The target is a bacterial metal-sulfur cluster assembly factor, or possibly one domain of it.

Target sequence: MDTVREALRSVVDPELHLNIVDLGLIYSIKESAPGKVHITMTLTTPGCPVGSAILQAVERVVEQLPGIEEVDVELTFEPRWTPEFITDEGRRFLNML

Starting binder sequence: SNYERKMRNLKIMLYIFFRRLVFRMKHSPHHERSVRDLSEREIDDFLREFYRYYRGQGVPVSPRQKRELRRFLLELIRKEQ

All structures and binding outcomes here are predictions from computed models, not measurements.

## Candidate 1: positions 5 and 12

Arg5Glu + Ile12Phe scores far below the starting binder, which remains the parent sequence. In the parent's first helix, Arg5 forms a salt bridge with target Glu84 and Ile12 rests against target Pro83. The candidate cannot be placed reliably. Glutamate could repel Glu84 and phenylalanine could crowd Pro83, but these effects cannot be separated.

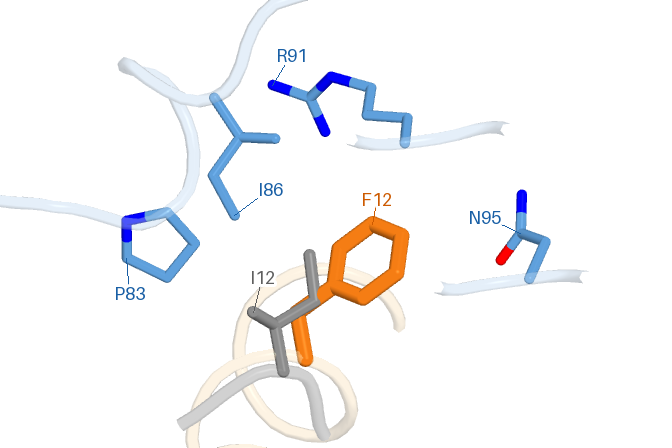
Ile12Phe near target Pro83, Ile86, Arg91 and Asn95, with the old side chain gray, the new one orange and target residues blue. These views use one predicted model apiece and draw its polar contacts as dashes; the text counts only contacts that most of the models share.

## Candidate 2: positions 8 and 20

Arg8Met + Arg20Leu leaves predicted binding about unchanged and is not kept. Methionine removes a positive charge near target Arg91 and touches target Leu94 and Asn95. Further along the first helix, Leu20 meets target Pro49 but gives up arginine's salt bridge to target Glu15 and hydrogen bonds to target Thr44 and Thr45. The binder shifts, and its Arg19, Phe23 and Tyr53 lose contacts, so gains and losses may cancel.

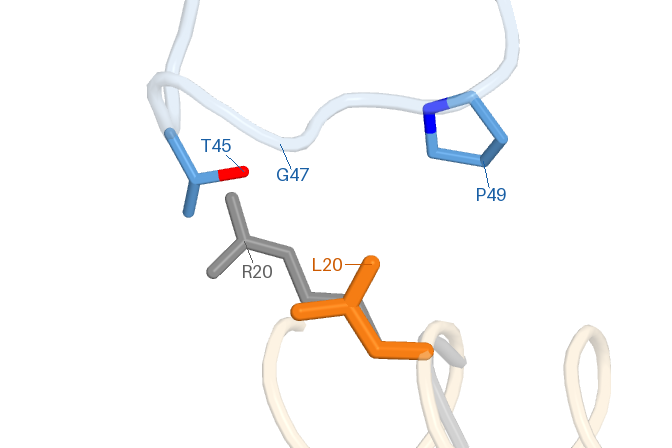
Arg20Leu near target Thr45, Gly47 and Pro49, with the old binder laid onto the new pose.

## Candidate 3: positions 20 and 23

Arg20Met + Phe23Val is expected to be a much weaker binder, and no dependable pose emerges. Methionine cannot reproduce Arg20's polar bonds, and valine is probably too short to reach target Pro14 and Glu15 as Phe23 does. Leucine at 20 was tolerated in candidate 2, so losing the arginine is unlikely to be the whole explanation.

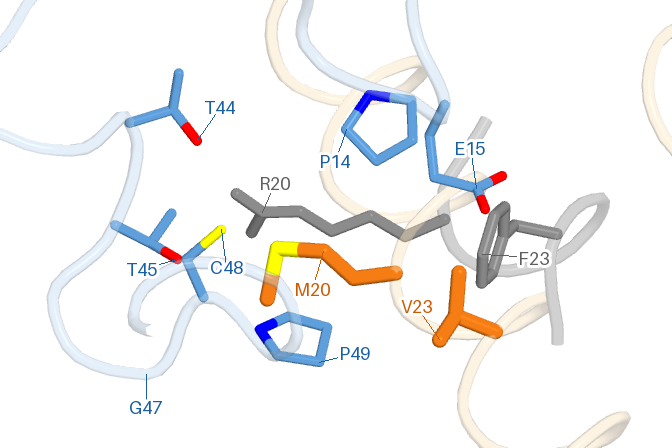
Arg20Met + Phe23Val beside target Pro14, Glu15, Thr44, Thr45, Cys48 and Pro49.

## Candidate 4: positions 20 and 23

Arg20Asn + Phe23Tyr is predicted to improve binding and becomes the parent sequence. Asn20 keeps a hydrogen bond to target Thr45 and touches Pro49, while Tyr23 lies against target Glu15, Pro49 and Val50. Binder Arg19 now supplies the salt bridge to Glu15. Binder Ile12 also reaches target Ile86, and binder Tyr53 moves from Thr45 to Pro46. A compact polar residue beside an aromatic ring seems to suit these target loops, though neither mutation is tested alone.

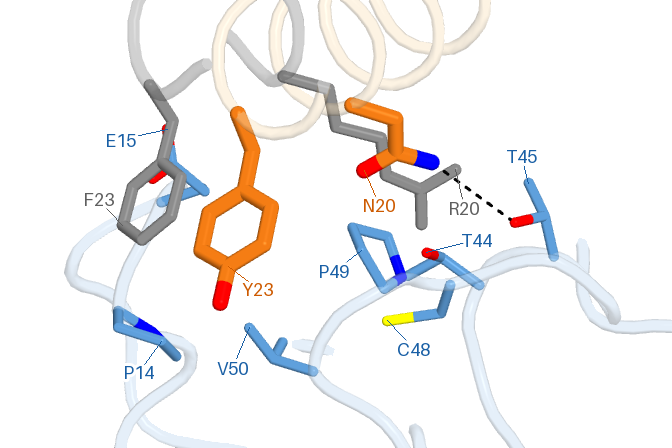
Arg20Asn + Phe23Tyr among target Glu15, Thr44, Thr45, Pro49 and Val50.

## Candidate 5: positions 24 and 53

Arg24Gln + Tyr53His underperforms the parent in silico. Arg24 brushes target Gly47, whereas glutamine makes no lasting contact. On the binder's second helix, histidine only grazes target Thr45 and Pro46, where tyrosine sat against the proline ring. Binder Asn20 also loses its hydrogen bond to Thr45, suggesting a looser hold on this loop.

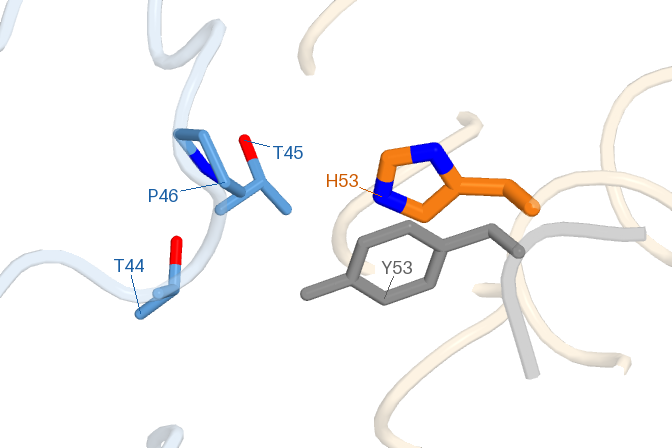
Tyr53His beside target Thr44, Thr45 and Pro46.

## Candidate 6: positions 12 and 23

With Ile12Leu + Tyr23Met, the predicted loss is large. Leu12 keeps target Pro83 but trades Ile86 for Leu94, and Met23 touches the same target residues as tyrosine: Glu15, Pro49 and Val50. Such modest contact changes do not explain the drop. The shape of isoleucine or the flat ring of tyrosine may matter.

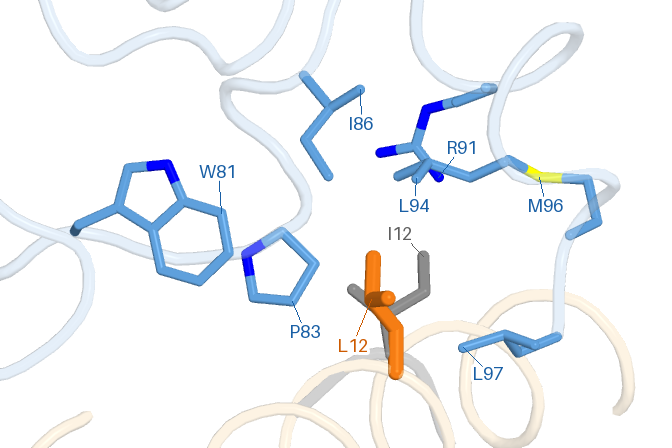
Ile12Leu among target Trp81, Pro83, Ile86 and Leu94.

## Candidate 7: positions 16 and 23

Ile16His + Tyr23His scores far below the parent and yields no trustworthy placement. Ile16, midway along the first helix, nestles among target Leu16, Thr44 and Trp81, a largely nonpolar site that probably disfavors a polar imidazole. His23 also offers a smaller, more polar ring to target Pro49 and Val50. Either mutation could be responsible.

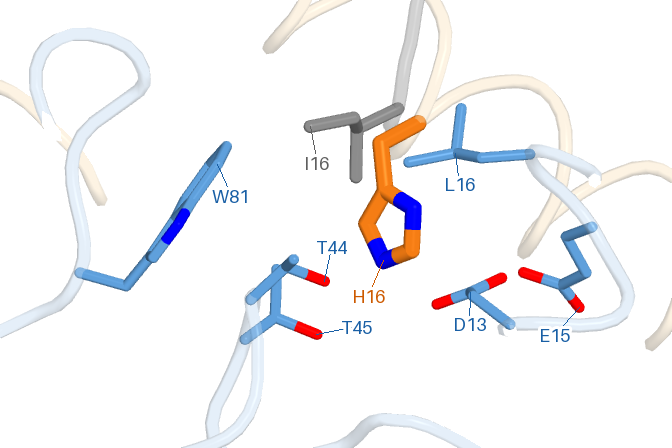
Ile16His near target Glu15, Leu16, Thr44 and Trp81.

## Candidate 8: positions 11 and 19

Lys11Arg + Arg19Gly is predicted to impair binding severely, leaving the pose unresolved. Lys11 has no persistent contact with the target, and arginine preserves its charge. Suspicion therefore falls on Gly19, which removes the salt bridge to target Glu15 and may also destabilize the first helix.

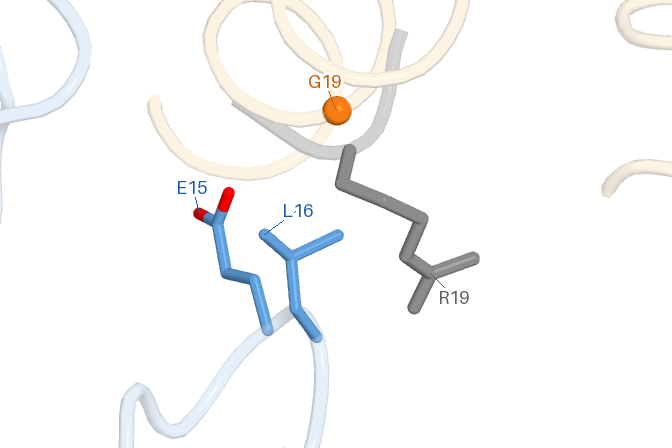
Arg19Gly beside target Glu15 and Leu16.

## Candidate 9: positions 8 and 26

Arg8Gly + Lys26Arg outperforms the parent in silico and replaces it. Neither first-helix position touches the target consistently, before or after. The only new contact brings binder Arg5 near target Arg91, a like-charge pairing that should not help. The contacts leave this gain unexplained.

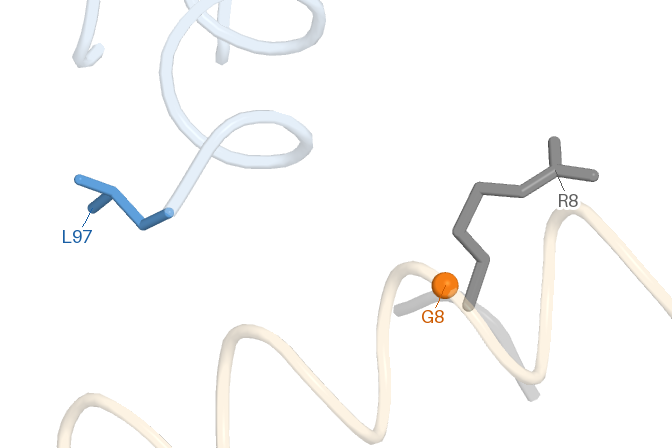
Arg8Gly near target Leu97.

## Candidate 10: positions 9 and 23

For Asn9Arg + Tyr23Val, the prediction is a much weaker binder with no settled pose. Asn9, early in the first helix, touches target Pro83 and hydrogen bonds to Glu84 and Arg91. Arginine would bring bulk and positive charge next to Arg91, while valine removes the ring covering target Pro49 and Val50. Both ends of the interface may suffer.

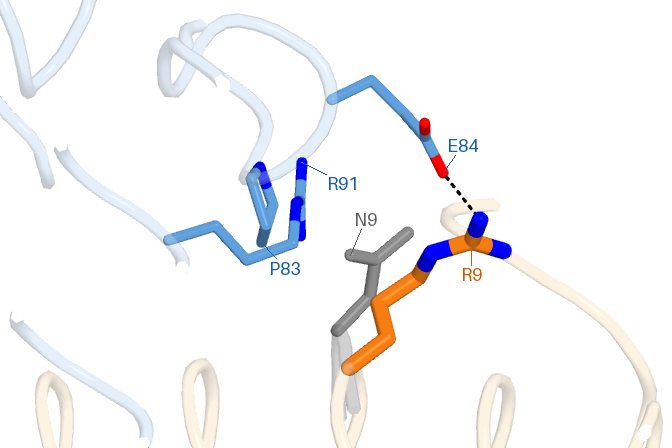
Asn9Arg beside target Pro83, Glu84 and Arg91.

## Candidate 11: positions 9 and 53

Asn9Lys + Tyr53Glu brings a large predicted loss. Lys9 keeps target Pro83 and forms a salt bridge with Glu84, but asparagine's hydrogen bonds disappear, as does binder Arg5's own bridge to Glu84. The new charge pair thus only replaces an existing one. Glu53 retains a faint contact with target Arg80 but loses tyrosine's light touch on Thr45 and Pro46, and binder Asn20 again lets go of Thr45.

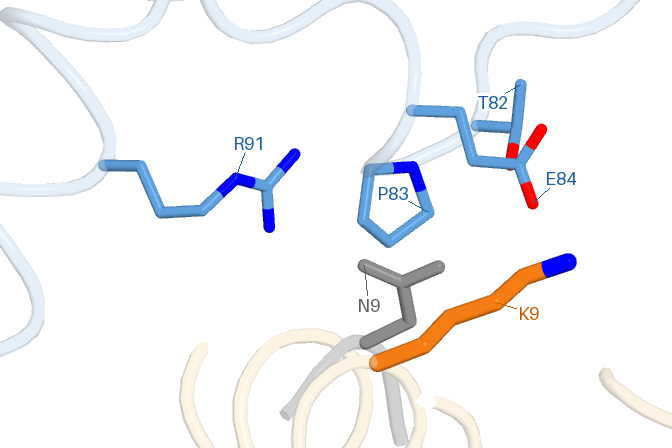
Asn9Lys near target Thr82, Pro83, Glu84 and Arg91.

## Candidate 12: positions 5 and 12

Arg5Gln + Ile12Phe scores far below the parent, with no credible model of the complex. Glutamine forfeits the salt bridge to target Glu84, and phenylalanine may be too bulky where Ile12 fits among target Pro83, Ile86 and Leu94. Because glutamine is neutral, the charge repulsion suggested for candidate 1 cannot explain both results. Losing Arg5, adding Phe12 or both could.

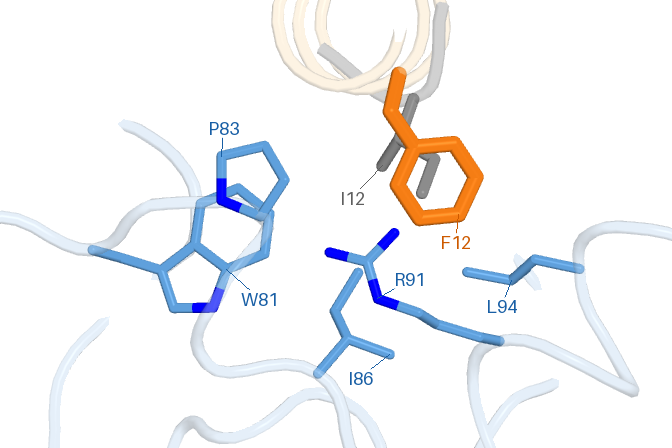
Ile12Phe among target Trp81, Pro83, Ile86, Arg91 and Leu94.

## Candidate 13: positions 16 and 54

Ile16Val + Tyr54Met gives a predicted gain and is carried forward as the parent sequence. Val16 keeps isoleucine's contacts with target Leu16, Thr44 and Trp81, and binder Met13 regains contact with Trp81. On the second helix, Met54 drops tyrosine's marginal contact with target Thr45. The smaller valine may let the first helix settle more snugly, although Met54 could contribute indirectly.

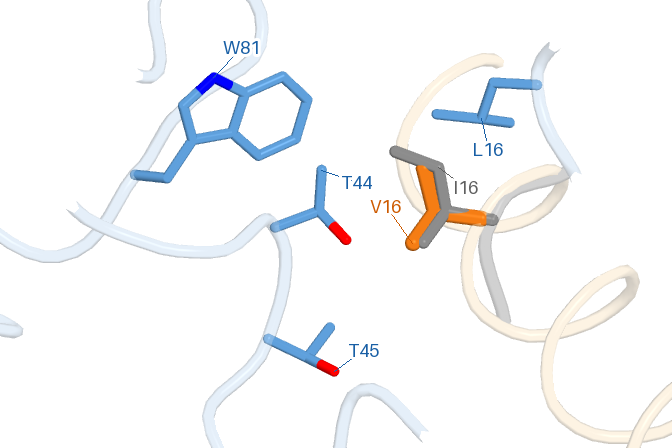
Ile16Val among target Leu16, Thr44, Thr45 and Trp81.

## Candidate 14: positions 19 and 23

Arg19Leu + Tyr23Lys underperforms the parent by a wide margin in silico and cannot be positioned with confidence. Leucine favors helices but, like Gly19 earlier, cannot form a salt bridge with target Glu15. Lys23 could in principle pair with that glutamate, but it lacks a broad face for target Pro49 and Val50.

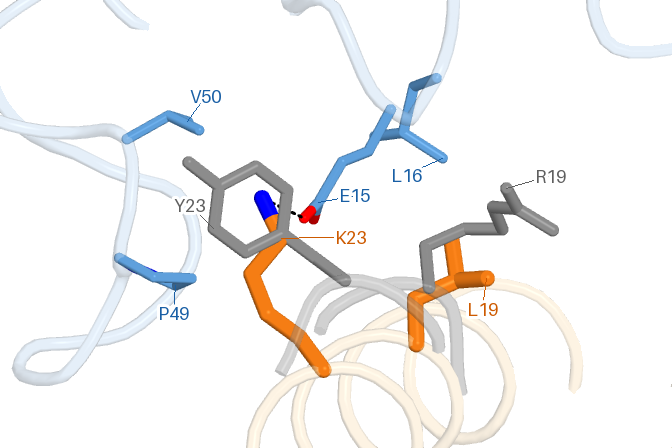
Arg19Leu + Tyr23Lys near target Glu15, Leu16, Pro49 and Val50.

## Candidate 15: positions 9 and 23

Asn9Arg + Tyr23Lys is expected to bind far more weakly, again without a reliable pose. It replaces the asparagine that hydrogen bonds to target Arg91 and the tyrosine that covers target Pro49 and Val50. Keeping binder Arg19 is not enough here, though Lys23 cannot be judged apart from Arg9.

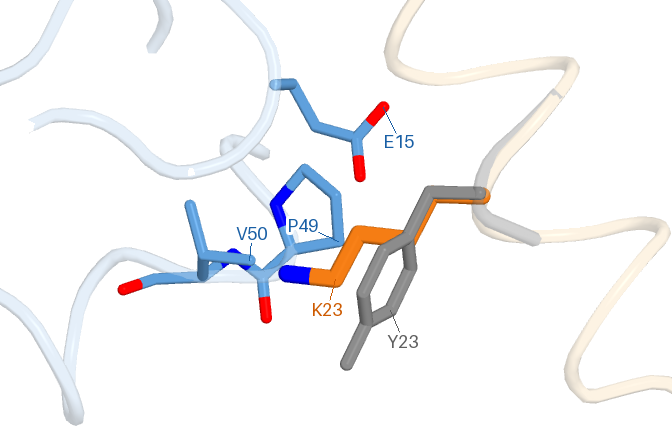
Tyr23Lys near target Glu15, Pro49 and Val50, with the candidate laid onto the parent's pose.

## Candidate 16: positions 17 and 53

Phe17Ser + Tyr53Val scores below the parent. Phe17 on the first helix meets target Thr45, Tyr53 on the second meets Pro46, and neither smaller replacement holds a contact. Binder Asn20 loses its hydrogen bond to Thr45, as in the other candidates that replace Tyr53. That ring may help brace the loop against the binder.

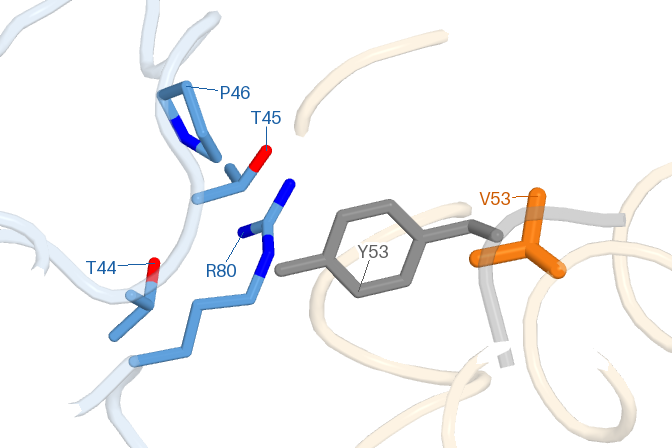
Tyr53Val near target Thr44, Thr45, Pro46 and Arg80.

## The resulting design

The best design is candidate 13, which scores far above the starting binder and has a confidently modeled interface. It carries Arg8Gly + Ile16Val + Arg20Asn + Phe23Tyr + Lys26Arg + Tyr54Met.

Final sequence: SNYERKMGNLKIMLYVFFRNLVYRMRHSPHHERSVRDLSEREIDDFLREFYRYMRGQGVPVSPRQKRELRRFLLELIRKEQ

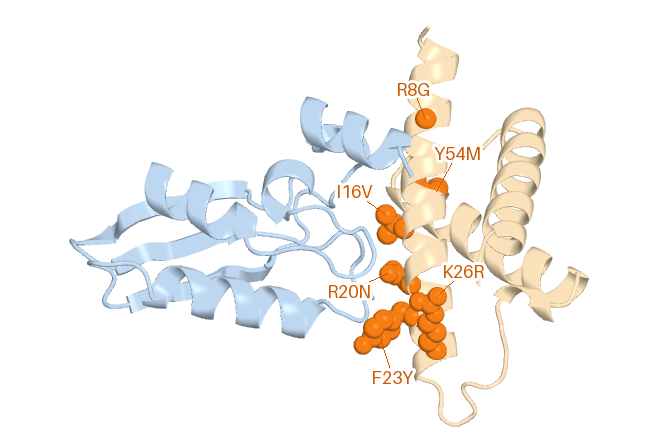
The whole final complex, with the target pale blue, the binder pale orange and side chains that differ from the start as orange spheres.

## What the target wants

The predictions favor a binder helix with a nonpolar middle and specific polar contacts on either side. At one end, binder Arg5 pairs with target Glu84, and the small, neutral Asn9 hydrogen bonds to target Arg91. In the middle, binder Ile12, Met13, Tyr15 and Val16 cover target Leu16, Trp81, Pro83 and Ile86, with compact, branched hydrophobic side chains preferred at 12 and 16.

At the other end, the models favor arginine at 19 for target Glu15, asparagine at 20 for target Thr45 and tyrosine at 23 for target Pro49 and Val50. Binder Phe17 and Tyr53 set aromatic rings against target Thr45 and Pro46, supported by binder Arg24 at the target's Gly47 backbone and binder Gln57 at target Arg80.

The predictions argue against removing the charge at 5 or 19, long cationic side chains at 9, phenylalanine or leucine at 12, histidine at 16, and giving up the large aromatic rings at 17, 23 or 53. Since every candidate changes two residues, these preferences are inferences, firmest where the pattern recurs, as at 23 and 53.